Biochemist: The target is subunit RPABC3 of DNA-directed RNA polymerases I, II, and III, from Ochrophyta: MATATSARVTLFEDIFEITHLNPEGKKFDLVNRLSATGTTFECDLLLDYNCQIYSLLEGEKMTLVLASTLNLDGTPDDHTSYNPATSHNNELTLADNYEYVMHGRVFDVSYKKDGVVVIAISFGGLLCRLTGDQRHLSSVLPDMRLYVLIKKD

The starting design is a 93-residue minibinder: GTTTRENITLKLVYDVDDEDDPFAEFLDEEGLEKLKKLLEESEYRQRVREDGELIEIVGRNGATAEVEYDENGNKRVVITIVIVDLTITRTPQ

Predicted starting complex, target first:
């Protein structure tokens, strides 16, 4: 019997273990910088996030998804506007399965030796650095618009 | 649901002359120009669901990146996110 489900096209997904919050001390009033390591693909993550409204702790695990669309059927969205209170007429989106969601744009993809890639993303000014094997991160392209979606495990 | 309106400013500082800053390599002259362009097109948007409650936080904003120099002449990039007309809506689940 086949146990495969219909594939949901996402750019990247893993469970990250948060290793440090603000590793060089608290530098930002309403923003934490987290560092985390992916448990499946061993990617390294640095993410600036709004800690006024969302709580994460060292040692916690979180599911993190990068997606090019919030549409559950995987069809492209237009990225021109995201406002759940004004943009959707009670329709569910991928965001409904997650606790913390930001929209952003990839501003650098740097290929290093030995198949490693370093990706820099801006989520409206909150920066993210993702480092890992290019074979797992190849769907993340320069100048791409995308969402980060996070929930605690 | 309850809706409130307020303005919030987030300020982030990156010490781009410090080689230990993990973002310094992306914020050289070329990277900074790219970031400035992206910020002109961006809106700050967040959605949070926690503790059996959906909290939708949607803001309309301007974000800028500017170069500053500290007291010792070290270069810094300051990202300022000004969220105006921030709407916070709480929806019980």
């Amino acid at each position: 019997m086949a146990t495969a489900t219909s594939a949901r096209v996402t750019l990247f997904e893993d469970i990250f273990e948060i290793t440090h919050l603000n590793p060089e001390g608290k530098k930002f009033d309403l923003v934490n910088r987290l560092s985390a390591t992916g448990t499946t693909f061993e990617c390294d993550l640095l993410l600036d996030y709004n800690c006024q409204i969302y709580s994460l702790l060292e040692g916690e695990k979180m599911t993190l998804v990068l997606a090019s669309t919030l549409n559950l059927d995987g069809t492209p969205d237009d990225h021109t506007s995201y406002n759940p209170a004004t943009s959707h007429n009670n329709e569910l989106t991928l965001a409904d399965n997650y606790e913390y969601v930001m929209h952003g744009r990839v501003f650098d993809v740097s290929y290093k030796k030995d198949g490693v890639v370093v990706i820099a993303i801006s989520f409206g000014g909150l920066l993210c650095r993702l480092t890992g094997d290019q074979r797992h991160l190849s769907s993340v392209l320069p100048d791409m618009r995308l969402y980060v979606l996070i929930k605690k495990d | 649901g309850t809706t409130t309106r307020e303005n919030i400013t987030l300020k982030l500082v990156y010490d781009v002359d410090d080689e230990d800053d993990p973002f310094a390599e992306f914020l050289d002259e070329e990277g900074l120009e790219k970031l400035k362009k992206l910020l002109e097109e961006s809106e700050y948007r967040q959605r949070v669901r926690e503790d059996g409650e959906l909290i939708e936080i949607v803001g309309r904003n301007g974000a800028t990146a500017e170069v500053e120099y500290d007291e010792n002449g070290n270069k810094r990039v300051v990202i300022t996110i000004v969220i105006v007309d921030l709407t916070i809506t709480r929806t019980p689940q």

Where does it sit?

Structural biologist: Across the target's strands and adjoining loops, where hydrophobic residues such as V31, F107 and L127 lie among charged ones such as D48, R105 and R129. All structures and binding outcomes here are computational estimates, with no measurement behind them.

Biochemist: What do the binder mutations Y14F and R49Y do?

Structural biologist: Y14 hydrogen-bonds to target D48, and R49 forms a salt bridge with target D96. Predicted affinity is about unchanged, so the starting design remains our baseline. Both links disappear, but packing on target L127 and a backbone bond to E99 survive and may be enough.

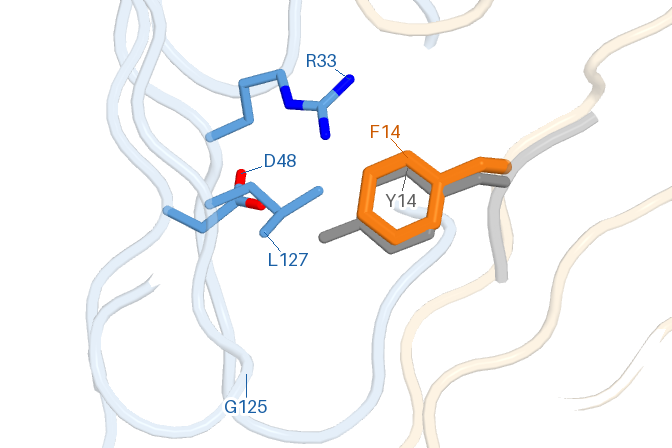
Y14F near target D48 and L127, with the old side chain gray, the new one orange and target residues blue. These views use one predicted model apiece and draw its polar contacts as dashes; the description keeps to bonds found in a majority of the models.

Biochemist: What about F26I with Y44G?

Structural biologist: F26 covers target F107, D108, V118, A120 and R129, while Y44 touches L126. This mutant is expected to reduce affinity. Isoleucine no longer reaches D108 and glycine makes no stable contact, so losing either ring could be responsible.

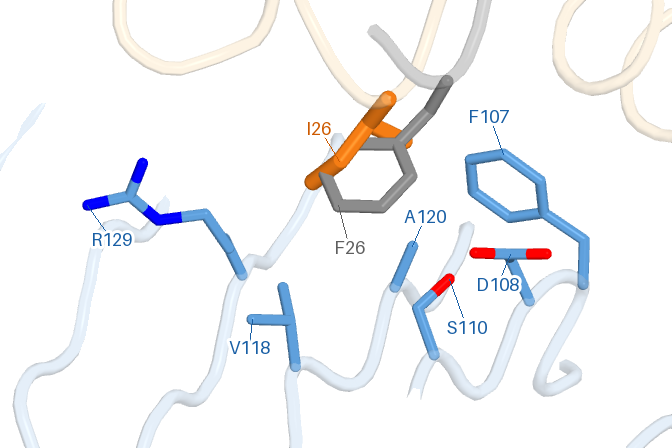
F26I beside target F107, D108, V118 and R129.

Biochemist: And L38F, E41S and E56R?

Structural biologist: L38 rests on target R105 and F107, E41 pairs with R105, and E56 has no steady partner. Affinity is expected to stay about level. F38 adds target D143 while S41 gives up the salt bridge, perhaps an even trade.

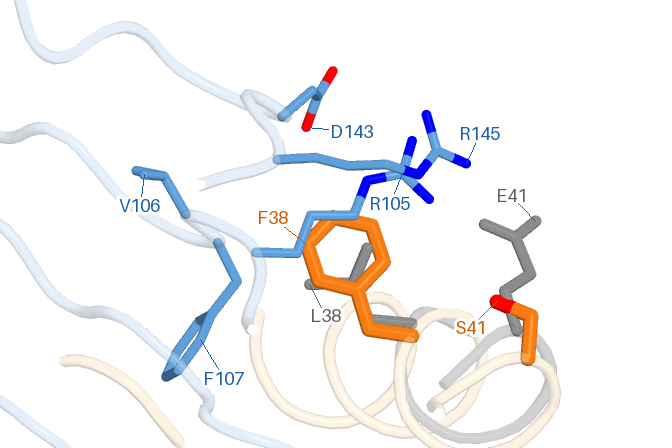
L38F and E41S near target R105, F107 and D143.

Biochemist: How do Y14N and F26Y fare?

Structural biologist: They replace the ring on target D48 and L127 and the ring on the F107 patch. A large reduction in affinity is expected. The binder cannot be placed reliably, so there are no new contacts to interpret.

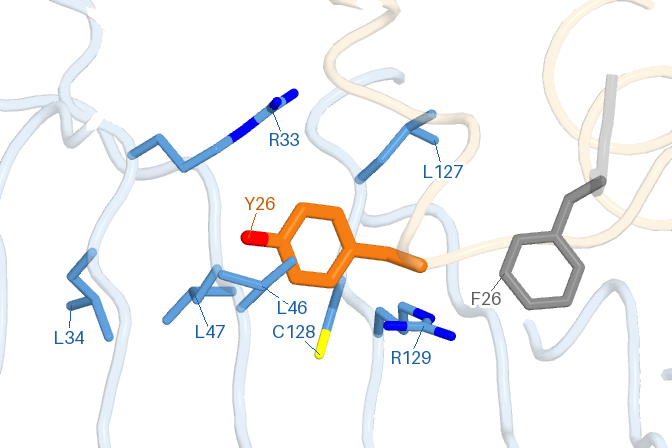
F26Y, laid onto the earlier design's pose, with target R33, L46, L127 and R129.

Biochemist: What happens with T4S, L39D and E41G?

Structural biologist: T4 makes no lasting contact, L39 grazes target S122, G124 and G125, and E41 pairs with R105. Predicted affinity hardly moves, and the baseline stays. D39 hydrogen-bonds to target S122 and the G125 backbone, possibly offsetting the lost salt bridge.

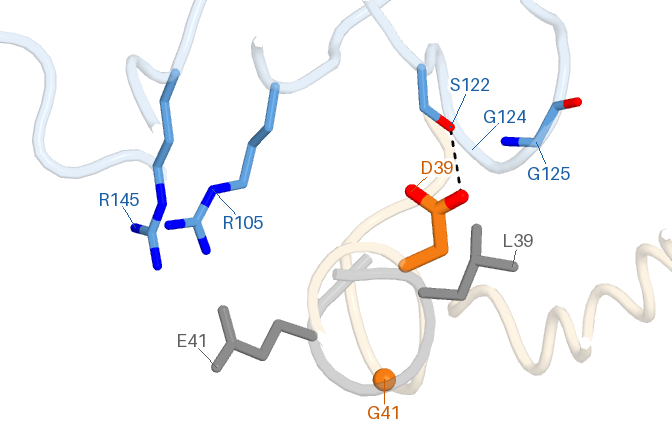
L39D and E41G near target R105, S122 and G125.

Biochemist: And V48P with I81L?

Structural biologist: V48 lies against target I53 and Y100, and I81 against G125 and L126. The pair is expected to reduce affinity. P48 loses its packing and L81 keeps only L126. Proline may also distort the binder strand, since it lacks a backbone amide hydrogen.

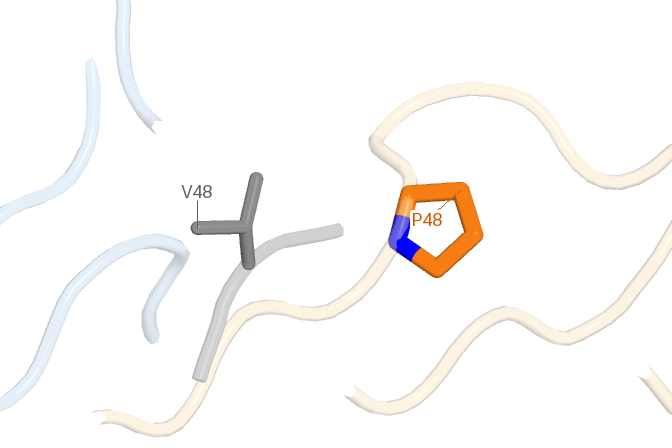
V48P, with the old binder laid onto the new pose and no target residue close enough to draw.

Biochemist: What about L12M and Y44I?

Structural biologist: L12 touches target F28, V31, D48 and L126, and Y44 also meets L126. These mutations are expected to enhance affinity, and this mutant becomes the baseline. M12 keeps only V31, I44 meets target G124, and binder Q46 loses contacts, so the contacts don't explain the gain.

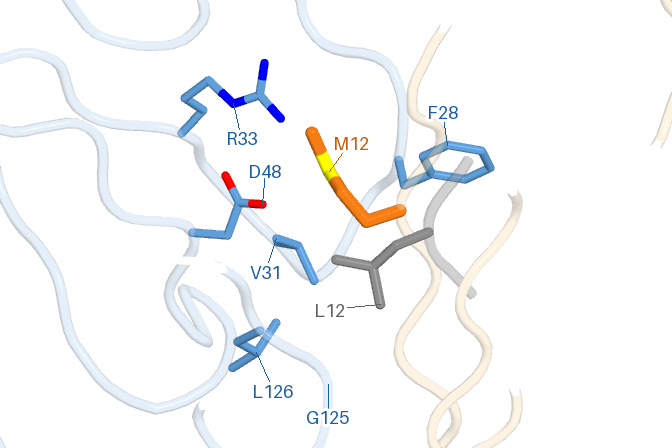
L12M among target F28, V31, D48 and L126.

Biochemist: From there, what do L39P, I55V and E56I do?

Structural biologist: L39 skims the target around G124. In this baseline I55 touches target I53, while E56 hydrogen-bonds to Y82 and touches P84. The prediction is reduced affinity. Neither V55 nor I56 holds those contacts, a plausible cause, though P39 could also alter its loop.

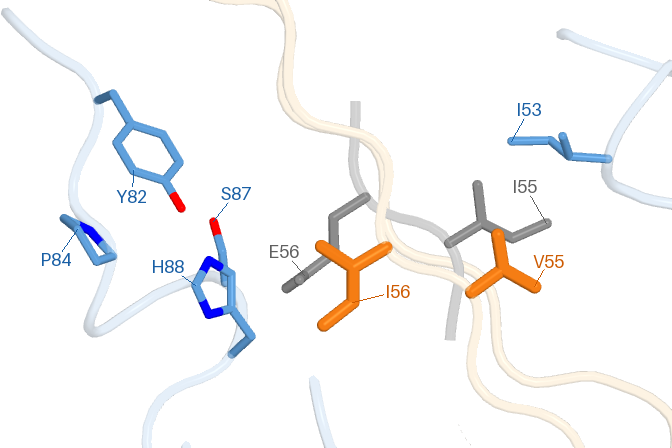
E56I and I55V near target I53, Y82 and P84.

Biochemist: And P22F, F23Y and I83Q?

Structural biologist: P22 contacts target L46 and R129, F23 nestles among R33, L46 and L127 through R129, and I83 has no regular partner. Together they are expected to reduce affinity. F22 lies on target A120 and R129, while Y23 and Q83 only brush the surface. Unseating the ring at binder position 23 may be the cost.

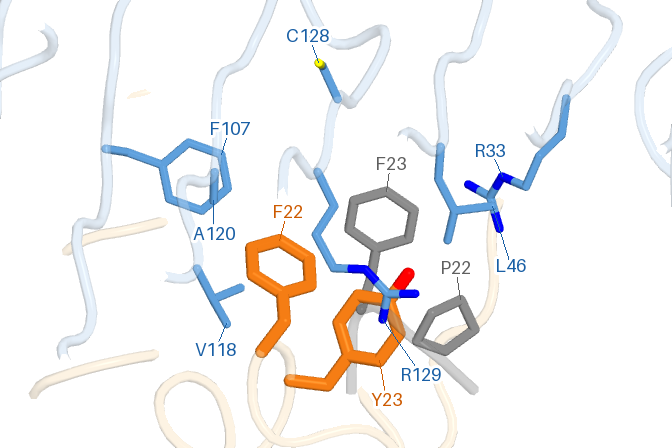
F23Y and P22F near target R33, L46, A120 and R129.

Biochemist: What if F23Y comes with E43F instead?

Structural biologist: F23 occupies that same site, and E43 just reaches target T80. No real change in affinity is expected, so neither is kept. Y23 now stays seated, hydrogen-bonding to the target backbone from L127 to R129, and F43 meets target H79, T80 and H103. Tyrosine thus seems tolerable here, depending on its neighbours.

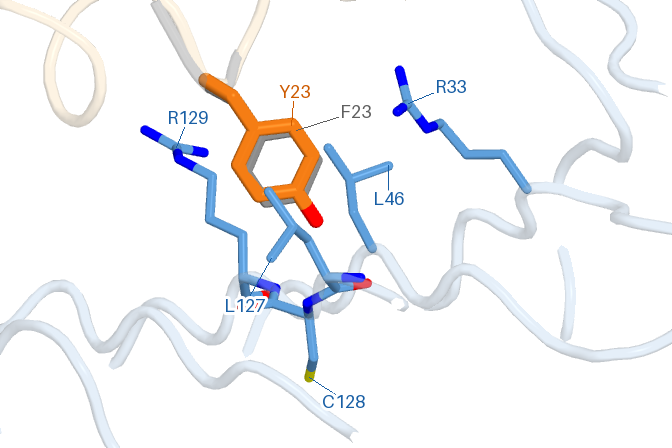
F23Y beside target R33, L127, C128 and R129.

Biochemist: How about P22F, E43F and Q46V?

Structural biologist: P22 sits on target L46, E43 is near T80, and Q46 hydrogen-bonds to N50 and touches M102. Enhanced affinity is expected, making this the new baseline. The pose shifts: F22 spreads over target P23, E24, R33 and L46; F43 meets Y82, V101, H103 and Y147; and V46 meets I53, Y54 and Y100. Binder E40 takes over from E41 at target R105 and also pairs with R145. Broader hydrophobic packing probably helps, but no mutation can be credited alone.

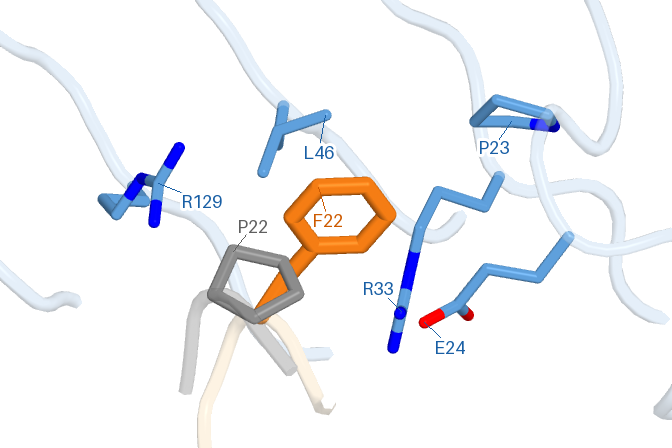
P22F beside target P23, E24, R33 and L46.

Biochemist: What do L38F and S42F do on that baseline?

Structural biologist: L38 leans on target R105 and F107, and S42 hydrogen-bonds to the H103 backbone. The mutant is expected to reduce affinity. F38 adds target D143 and F42 reaches M102, F123, G124 and L126, but the serine's bond goes, and binder F26 loses target V118 and R129. The extra bulk may unsettle packing elsewhere.

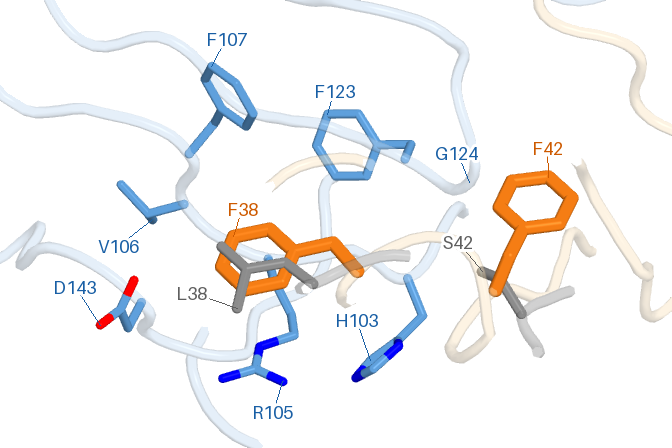
S42F and L38F near target H103, R105, F107 and F123.

Biochemist: And L10I with F43Y?

Structural biologist: L10 touches target L30 and V31, and F43 sits among Y82, V101, H103 and Y147. Expected affinity is reduced. I10 keeps its partners, while Y43 loses V101 despite gaining a backbone bond to H103. The hydroxyl may fit poorly, though isoleucine's branching could matter too.

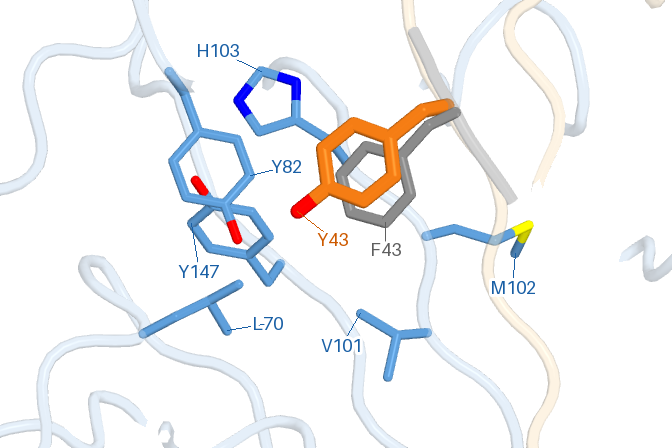
F43Y among target Y82, V101, H103 and Y147.

Biochemist: What about F26W and R45A?

Structural biologist: F26 covers the target's F107 patch, and R45 hydrogen-bonds to the target backbone at A95, Y98 and V101. These changes are expected to reduce affinity sharply. W26 bonds to target D108 but leaves R129, and A45 touches only Y82. The lost backbone bonds, an oversized ring, or both could be responsible.

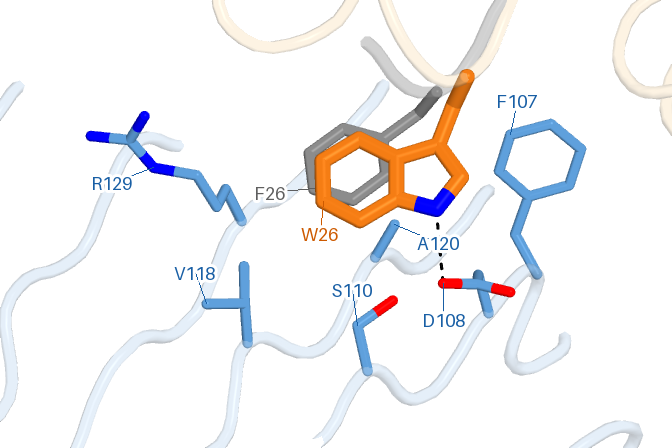
F26W beside target F107, D108, V118 and R129.

Biochemist: And M12L, F26Y and F43V?

Structural biologist: M12 now touches target F28, V31 and L126, while F26 and F43 fill the sites around target F107 and Y82. A steep reduction in affinity is predicted. L12 loses target L126, Y26 loses V118 and R129, and V43 makes only a backbone bond to H103. Thinner packing at these separate sites probably adds up.

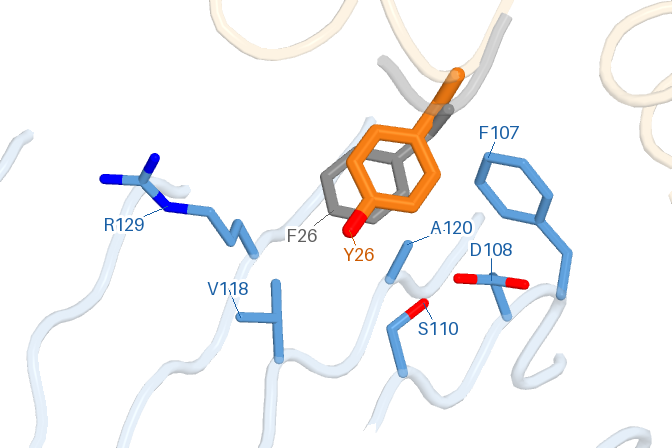
F26Y near target F107, D108, V118 and A120.

Biochemist: What happens with F43P and I44A?

Structural biologist: F43 lies in the target's aromatic cluster around Y82, and I44 on Y100 and M102. This pair is expected to reduce affinity greatly. P43 has no stable contact and A44 only grazes target G124. The strand loses packing, and proline probably disturbs its backbone as well.

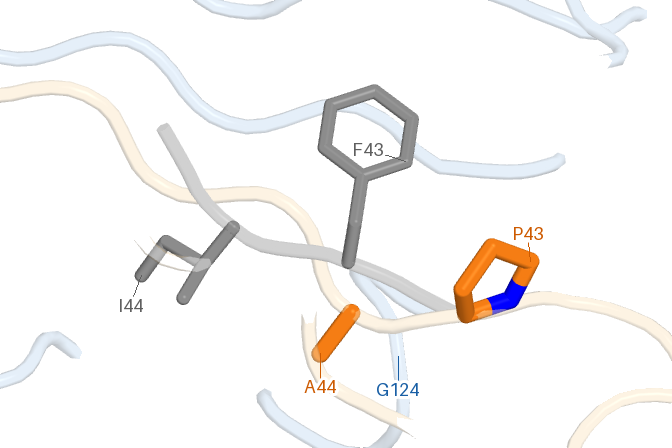
F43P and I44A near target G124, with the old binder laid onto the new pose.

Biochemist: How about F22P with E40F?

Structural biologist: F22 spans target P23, E24, R33 and L46, and E40 pairs with R105 and R145. Reduced affinity is expected. P22 keeps L46 and the backbone bond to R129, while F40 finds no lasting partner. Losing either the ring or the charge pairing could explain it.

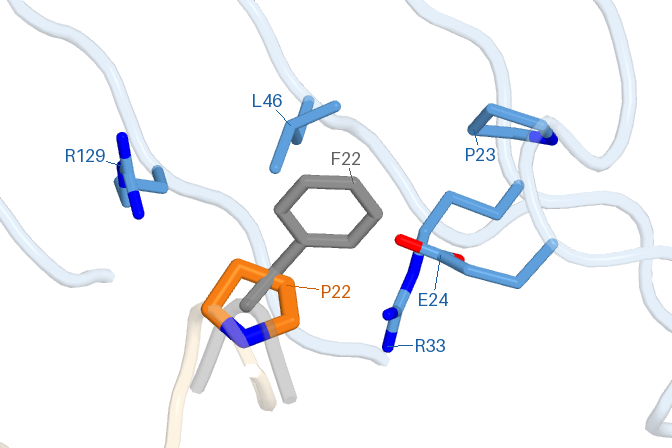
F22P near target P23, E24, R33 and L46.

Biochemist: And K11E with G62K?

Structural biologist: K11 only brushes target F28, and G62 has no steady contact. The mutant is expected to enhance affinity and becomes the baseline. Neither new side chain gains a partner, so the interface contacts offer no explanation.

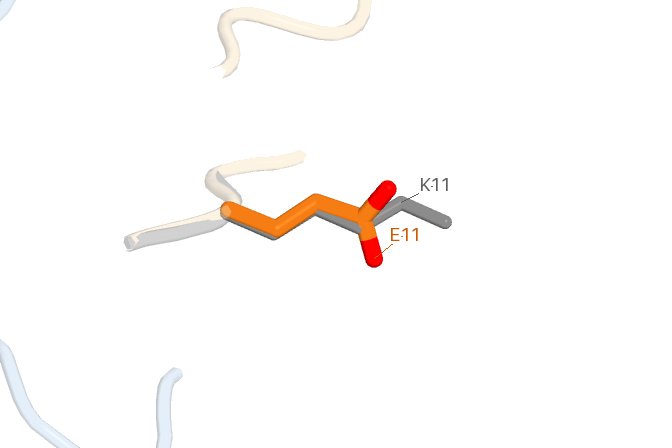
K11E, with no target residue close enough to draw.

Biochemist: Which design is best overall?

Structural biologist: That one, with predicted affinity far above the start. It carries K11E, L12M, P22F, E43F, Y44I, Q46V and G62K: GTTTRENITLEMVYDVDDEDDFFAEFLDEEGLEKLKKLLEESFIRVRVREDGELIEIVGRNKATAEVEYDENGNKRVVITIVIVDLTITRTPQ

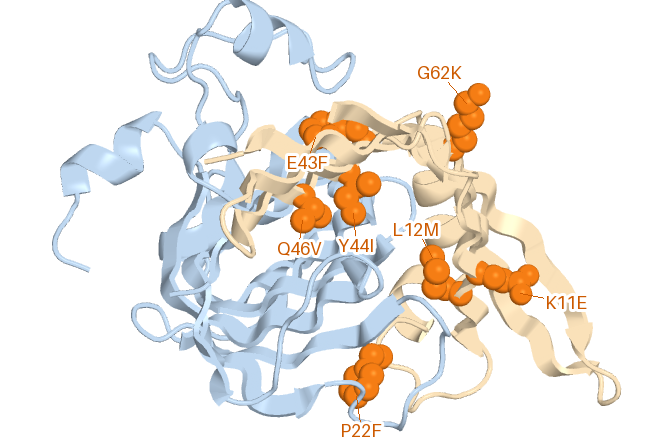
The whole final complex, with the target pale blue, the binder pale orange and side chains that differ from the start as orange spheres.

Biochemist: So what does this target want from a binder?

Structural biologist: The predictions favor phenylalanine at binder positions 22, 23 and 26, covering the target from R33 and L46 across to F107, with tyrosine sometimes tolerated at 23. They also favor a binder strand that pairs with the target backbone at E99 and V101. Along it, F43 sits by target Y82 and Y147, I44 and V46 cover I53 and Y100, and S42 and R45 hydrogen-bond to target backbone. Binder M12 lies on target V31, and acidic E40 complements R105 and R145.

They disfavor mutants that put proline in that strand, trim its packing side chains, add bulk at position 42 or replace F26. Because the mutations came in groups, each of these single-position preferences remains an inference.